Engineer: The target is a bacterial DUF2442 domain-containing protein: MLPRVSHILANDDYTIKITFSNNEKKVYDCTKILKIEIFNELQDINYFKQARVKDGTIVWPHEQDICPDTLYLDAKEI

The starting design is an 89-residue minibinder: GKVYVLEVRMPDKEAFRRGKRELRRYLRNYPDRVRLLASPDGGKNGEPRLYIITREEFRDLYEEIVRFAKERGFEIVAEREEEDYEEEQ

Here is the predicted structure of the unmutated complex.
């Protein structure tokens, strides 16, 4: 089973620094998903920064989320 | 590169949460071949959407995912082939 999200820091540049359950740290670049129709609400930086950890992944207040395996494999190592 | 996009509509938020859990469990066996994106407002109309995105080289897996969705009674609203958003220039 791939590592799960433990902690996040959402940055003003639409990136999220993620600490995973195995203590790996990666950066997920959300600029690529902002234009996907189901995620267009994230274009509001104040809304984007309300991201939270829930159930081992990242969730926004209106329950947009990304599968934790997708996050782990697409995020870039620091 | 290209991906196959399977767009699934859910009738309400409860079905959305349950369907998302089922899909995550099913797709856990293929984590490097598929992505799963979820939004309860679905863009237009405010209906929940799940996007299952499969790399083009895994056509057989994509067809299995389509069968899984149909067996579970998920409403498939679109099947598309698109440029992979992670590979934009």

Where do they meet?

Analyst: The binder's second strand pairs with the target's backbone at Asp65 and Cys67. Beside it, binder side chains cover a hydrophobic patch formed by target Ile33, Ile36, Ile38, Phe39 and Ile66, while basic residues form salt bridges with target Glu63, Asp65 and Asp74. All structures and outcomes here come from computation, with no affinity measured.

Engineer: What does the first step, L36A, do?

Analyst: Binder Leu36, on the second strand, rests against target Cys67, and its backbone hydrogen-bonds to Cys67 and Thr70. Predicted affinity is higher with alanine, making this the best design so far. Both hydrogen bonds survive without the packing, suggesting that the backbone matters more here than side-chain bulk.

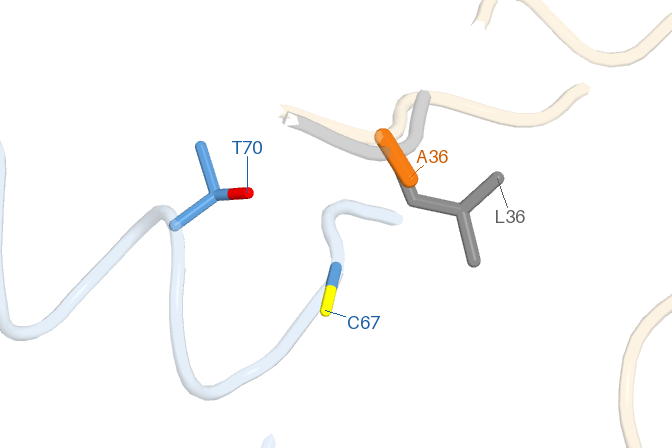
L36A beside target Cys67 and Thr70, with the old side chain gray, the new one orange and target residues blue. The close-ups each come from a single predicted structure, whose polar contacts are dashed; only those that persist from model to model count as bonds in the text.

Engineer: And adding R49I?

Analyst: Binder Arg49, on the third strand, lies against target Ile38. The mutation is computed to be strongly favorable and is carried forward with L36A. Isoleucine keeps that contact, and binder Leu37 now reaches target Ile36. A branched hydrocarbon probably suits this nonpolar patch better than a long, charged side chain.

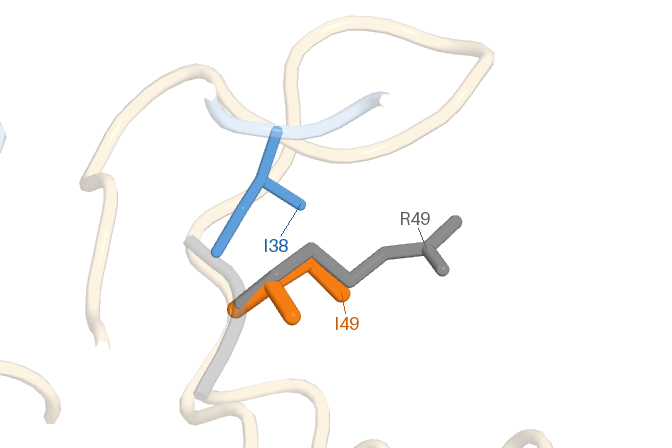
R49I next to target Ile38.

Engineer: What about P40A?

Analyst: Binder Pro40, in the loop after the second strand, touches target His62 and Glu63. Predicted affinity is much lower, so proline stays. Alanine gains a backbone hydrogen bond with His62, but binder Leu37 and Ile49 lose target Ile36 and Ile38, respectively. Proline's rigidity may hold the neighboring hydrophobic contacts in place.

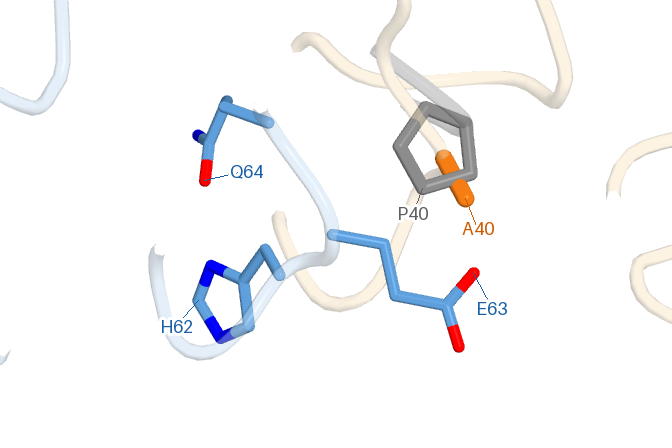
P40A with target His62, Glu63 and Gln64.

Engineer: How does Y85I fare?

Analyst: Binder Tyr85, in a loop near the chain's end, contacts target Lys32, Ile33 and Ile36. The change is predicted to destabilize the complex greatly and is dropped. Isoleucine reaches only Lys32, which loses its salt bridge with binder Glu86. The shorter side chain seems unable to span the same surface.

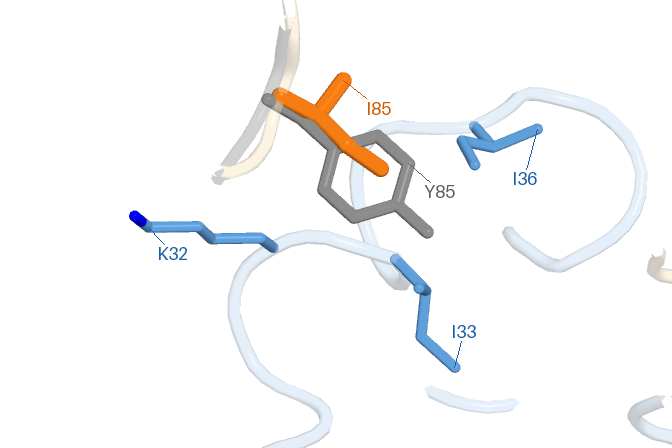
Y85I with target Lys32, Ile33 and Ile36.

Engineer: What happens with T54V?

Analyst: Binder Thr54, on the third strand, has no consistent contact with the target. Predicted affinity is essentially unchanged, and threonine remains. Valine makes no lasting contact either, which may explain the tolerance, although binder Ala36 now touches target Cys67.

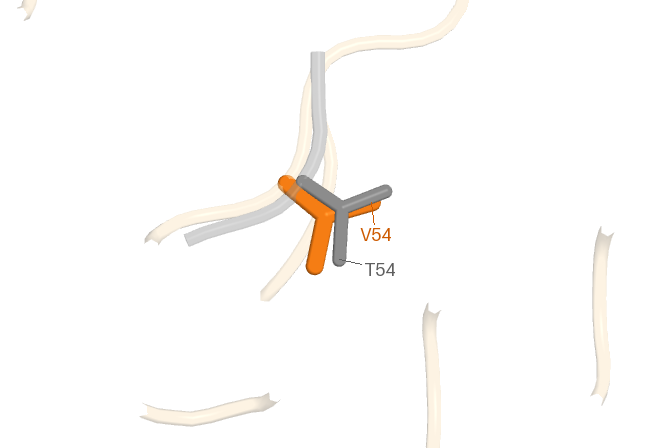
T54V, with no target residue close enough to be drawn.

Engineer: And D32E?

Analyst: Binder Asp32 sits in a loop, just grazing target Leu73. The predicted effect is negative, so aspartate is retained. Glutamate settles against Leu73, and bringing a charged side chain onto a nonpolar one may cost more than the contact returns.

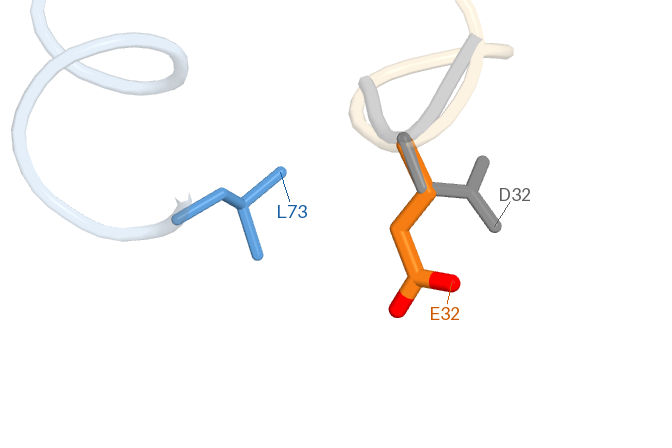
D32E beside target Leu73.

Engineer: What comes of V34D?

Analyst: Binder Val34, on the second strand, has only marginal contact with target Thr70. The mutation is computed to be highly unfavorable and is discarded. Aspartate lands near target Asp74, and the binder shifts. New salt bridges form elsewhere, but binder Pro31 leaves target Leu2 and Asp69. Repulsion between the two aspartates is a plausible cause.

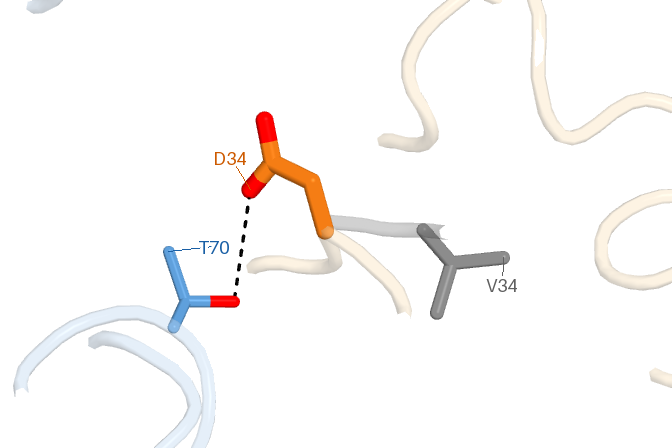
V34D near target Thr70.

Engineer: How about A38Y?

Analyst: Binder Ala38, also on the second strand, pairs its backbone with that of target Asp65. Predicted affinity is lower with tyrosine, so alanine stays. The hydrogen bond persists and the ring lies over target Asp65 and Cys67, while binder Lys20 and Arg24 lose their packing against those residues. The ring probably gets in the way of the binder's first helix.

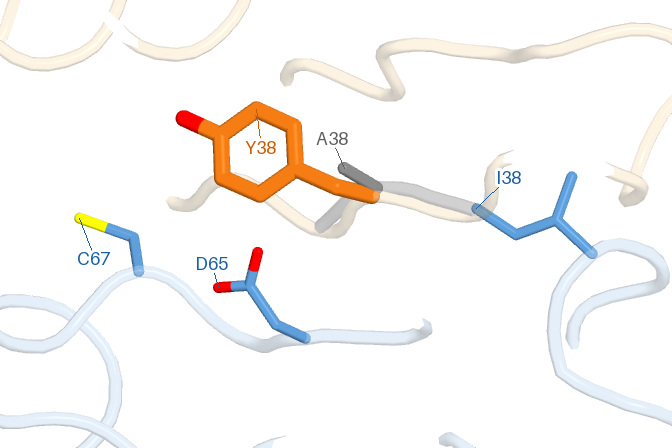
A38Y with target Ile38, Asp65 and Cys67.

Engineer: What does K44H do?

Analyst: Binder Lys44, in a loop, only brushes target Glu37. The predicted effect is strongly negative, and lysine is kept. Histidine finds no regular partner on the target. Losing a positive charge near an acidic surface might matter, but the contacts do not explain so large an effect.

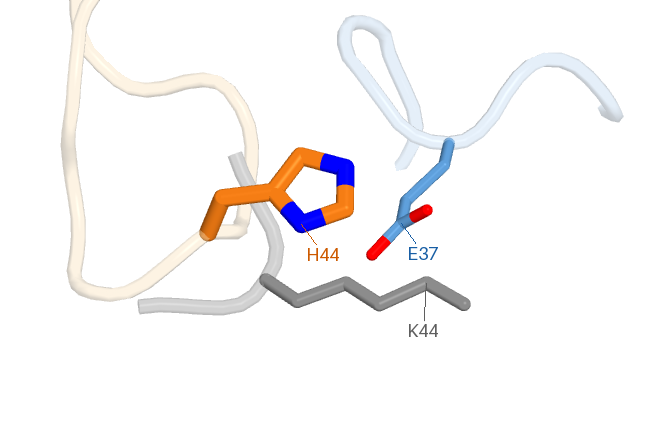
K44H near target Glu37.

Engineer: And A38R?

Analyst: This again replaces binder Ala38, whose backbone bonds to target Asp65. Arginine is predicted to destabilize the complex severely and is set aside. No reliable binding arrangement emerges, so there are no new contacts to interpret. Crowding is a possible reason, even with acidic target residues nearby.

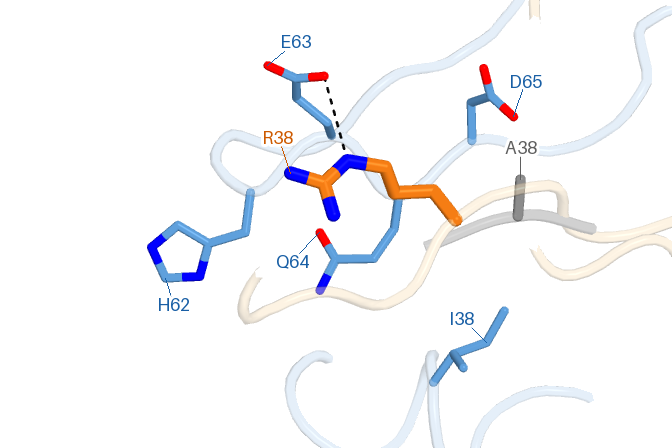
A38R with target Ile38, His62, Glu63, Gln64 and Asp65.

Engineer: What follows from P40H?

Analyst: Binder Pro40 still sits against target His62 and Glu63. Histidine is computed to be very unfavorable and is not adopted. It hydrogen-bonds to target Glu41 and touches His62 and Gln64, but the backbone bond between binder Ala36 and target Cys67 disappears. As with alanine here, new local contacts come with losses farther away, consistent with proline setting the strand's geometry.

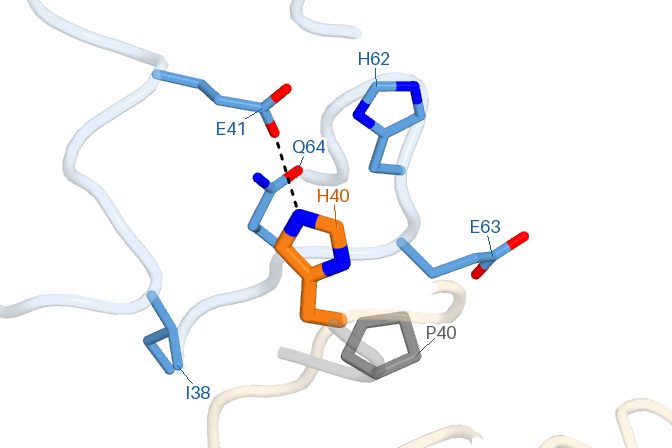
P40H among target Ile38, Glu41, His62, Glu63 and Gln64.

Engineer: How does A38Q turn out?

Analyst: Binder Ala38 offers just a methyl group where its backbone meets target Asp65. With glutamine, predicted affinity is far lower, and alanine remains. The binder cannot be placed with confidence. Aromatic, charged and neutral polar replacements all fare worse, which points to size as the shared problem.

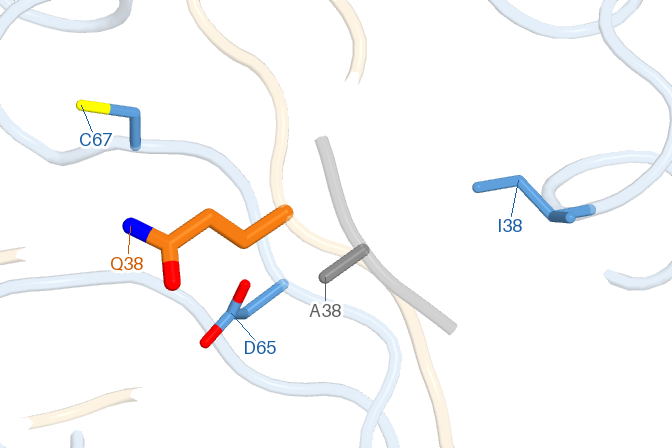
A38Q with target Ile38, Asp65 and Cys67.

Engineer: What about R35F?

Analyst: Binder Arg35, on the second strand, leans on target Thr70 and forms a salt bridge with Asp74. The predicted effect is large and negative, so arginine stays. Phenylalanine still touches Thr70 but cannot make the bridge, and the binder moves, pulling its Pro31 off target Leu2 and Asp69. The charge pair likely anchors this end of the strand.

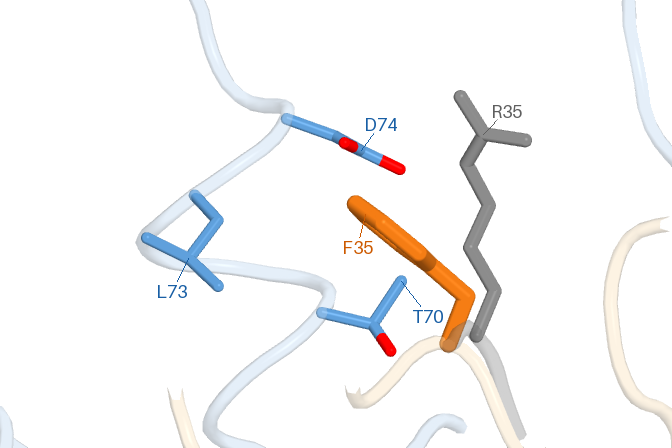
R35F with target Thr70, Leu73 and Asp74.

Engineer: And D32I?

Analyst: Binder Asp32 makes only glancing contact with target Leu73. Isoleucine is computed to be strongly unfavorable and is left out. The binder's placement becomes uncertain, so contacts offer no explanation. Since glutamate also fares worse, aspartate's short polar side chain may help shape the loop.

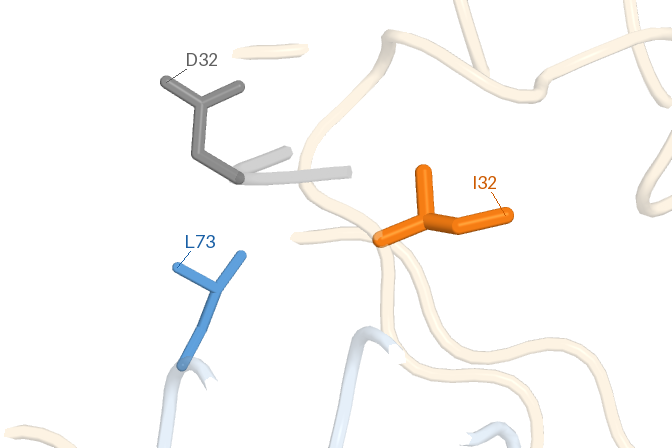
D32I laid onto the earlier design's pose, beside target Leu73.

Engineer: What happens with L37Y?

Analyst: Binder Leu37 points from the second strand toward target Ile36, Phe39 and Ile66, touching each. Tyrosine is predicted to stabilize the complex, and it joins L36A and R49I in the best design so far. It preserves those contacts and adds target Ile33 and Thr70. The larger ring appears to fill the hydrophobic patch more completely.

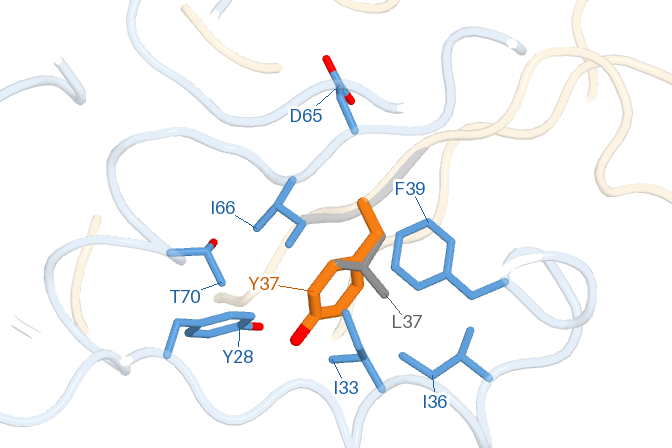
L37Y among target Tyr28, Ile33, Ile36, Phe39, Asp65, Ile66 and Thr70.

Engineer: How does P31A compare with that design?

Analyst: Binder Pro31, in a loop, contacts target Leu2 and Asp69. The predicted effect is about neutral, and proline is retained. Alanine keeps Asp69 and loses Leu2, suggesting that the Leu2 contact contributes little on its own.

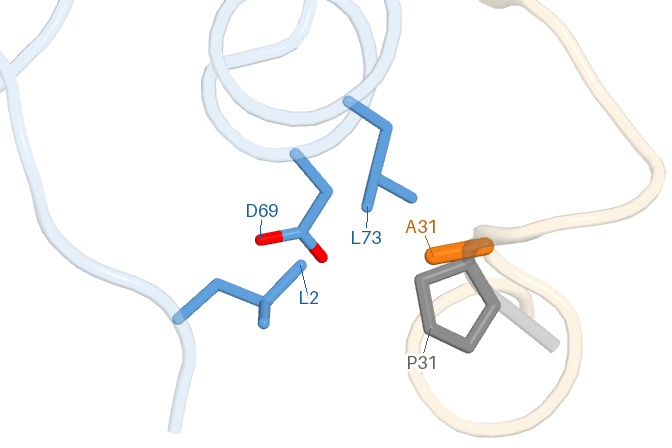
P31A with target Leu2, Asp69 and Leu73.

Engineer: Which design is best overall?

Analyst: The one combining L36A, L37Y and R49I, with a confidently modelled interface and much higher predicted affinity than the start: GKVYVLEVRMPDKEAFRRGKRELRRYLRNYPDRVRAYASPDGGKNGEPILYIITREEFRDLYEEIVRFAKERGFEIVAEREEEDYEEEQ

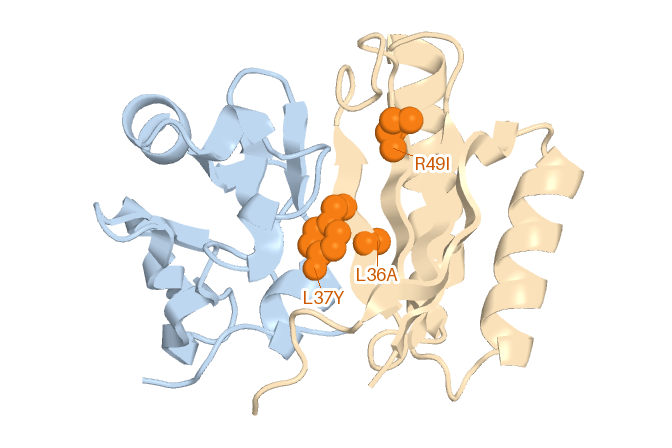
The whole final complex, with the target pale blue, the binder pale orange and the side chains changed by L36A, L37Y and R49I as orange spheres.

Engineer: So what does this target want from a binder?

Analyst: The predictions favor a strand that pairs with target Asp65 and Cys67 through small residues at binder positions 38 and 36. Between them, position 37 benefits from a tyrosine reaching into the hydrophobic patch. Neighboring side chains on a strand point opposite ways, which probably explains why bulk suits one position and not the next. Binder Ile49 adds nonpolar cover for target Ile38.

Around that core, they favor keeping binder Arg35 opposite target Asp74, a rigid Pro40, and Tyr85 by target Lys32. Binder Asp32 and Lys44 are also preferred to the replacements tried, despite scant contact. Binder Arg17, Lys20 and Arg24 complement target Glu63 and Asp65, and binder Tyr51 covers target Ile36 and Ile38, though no step tests them.

The predictions argue against large side chains at binder position 38, a negative charge at 34, and giving up the salt bridge at 35 or the proline at 40. They also caution against judging a mutation by its new contacts alone, since these can come at the expense of others across the interface.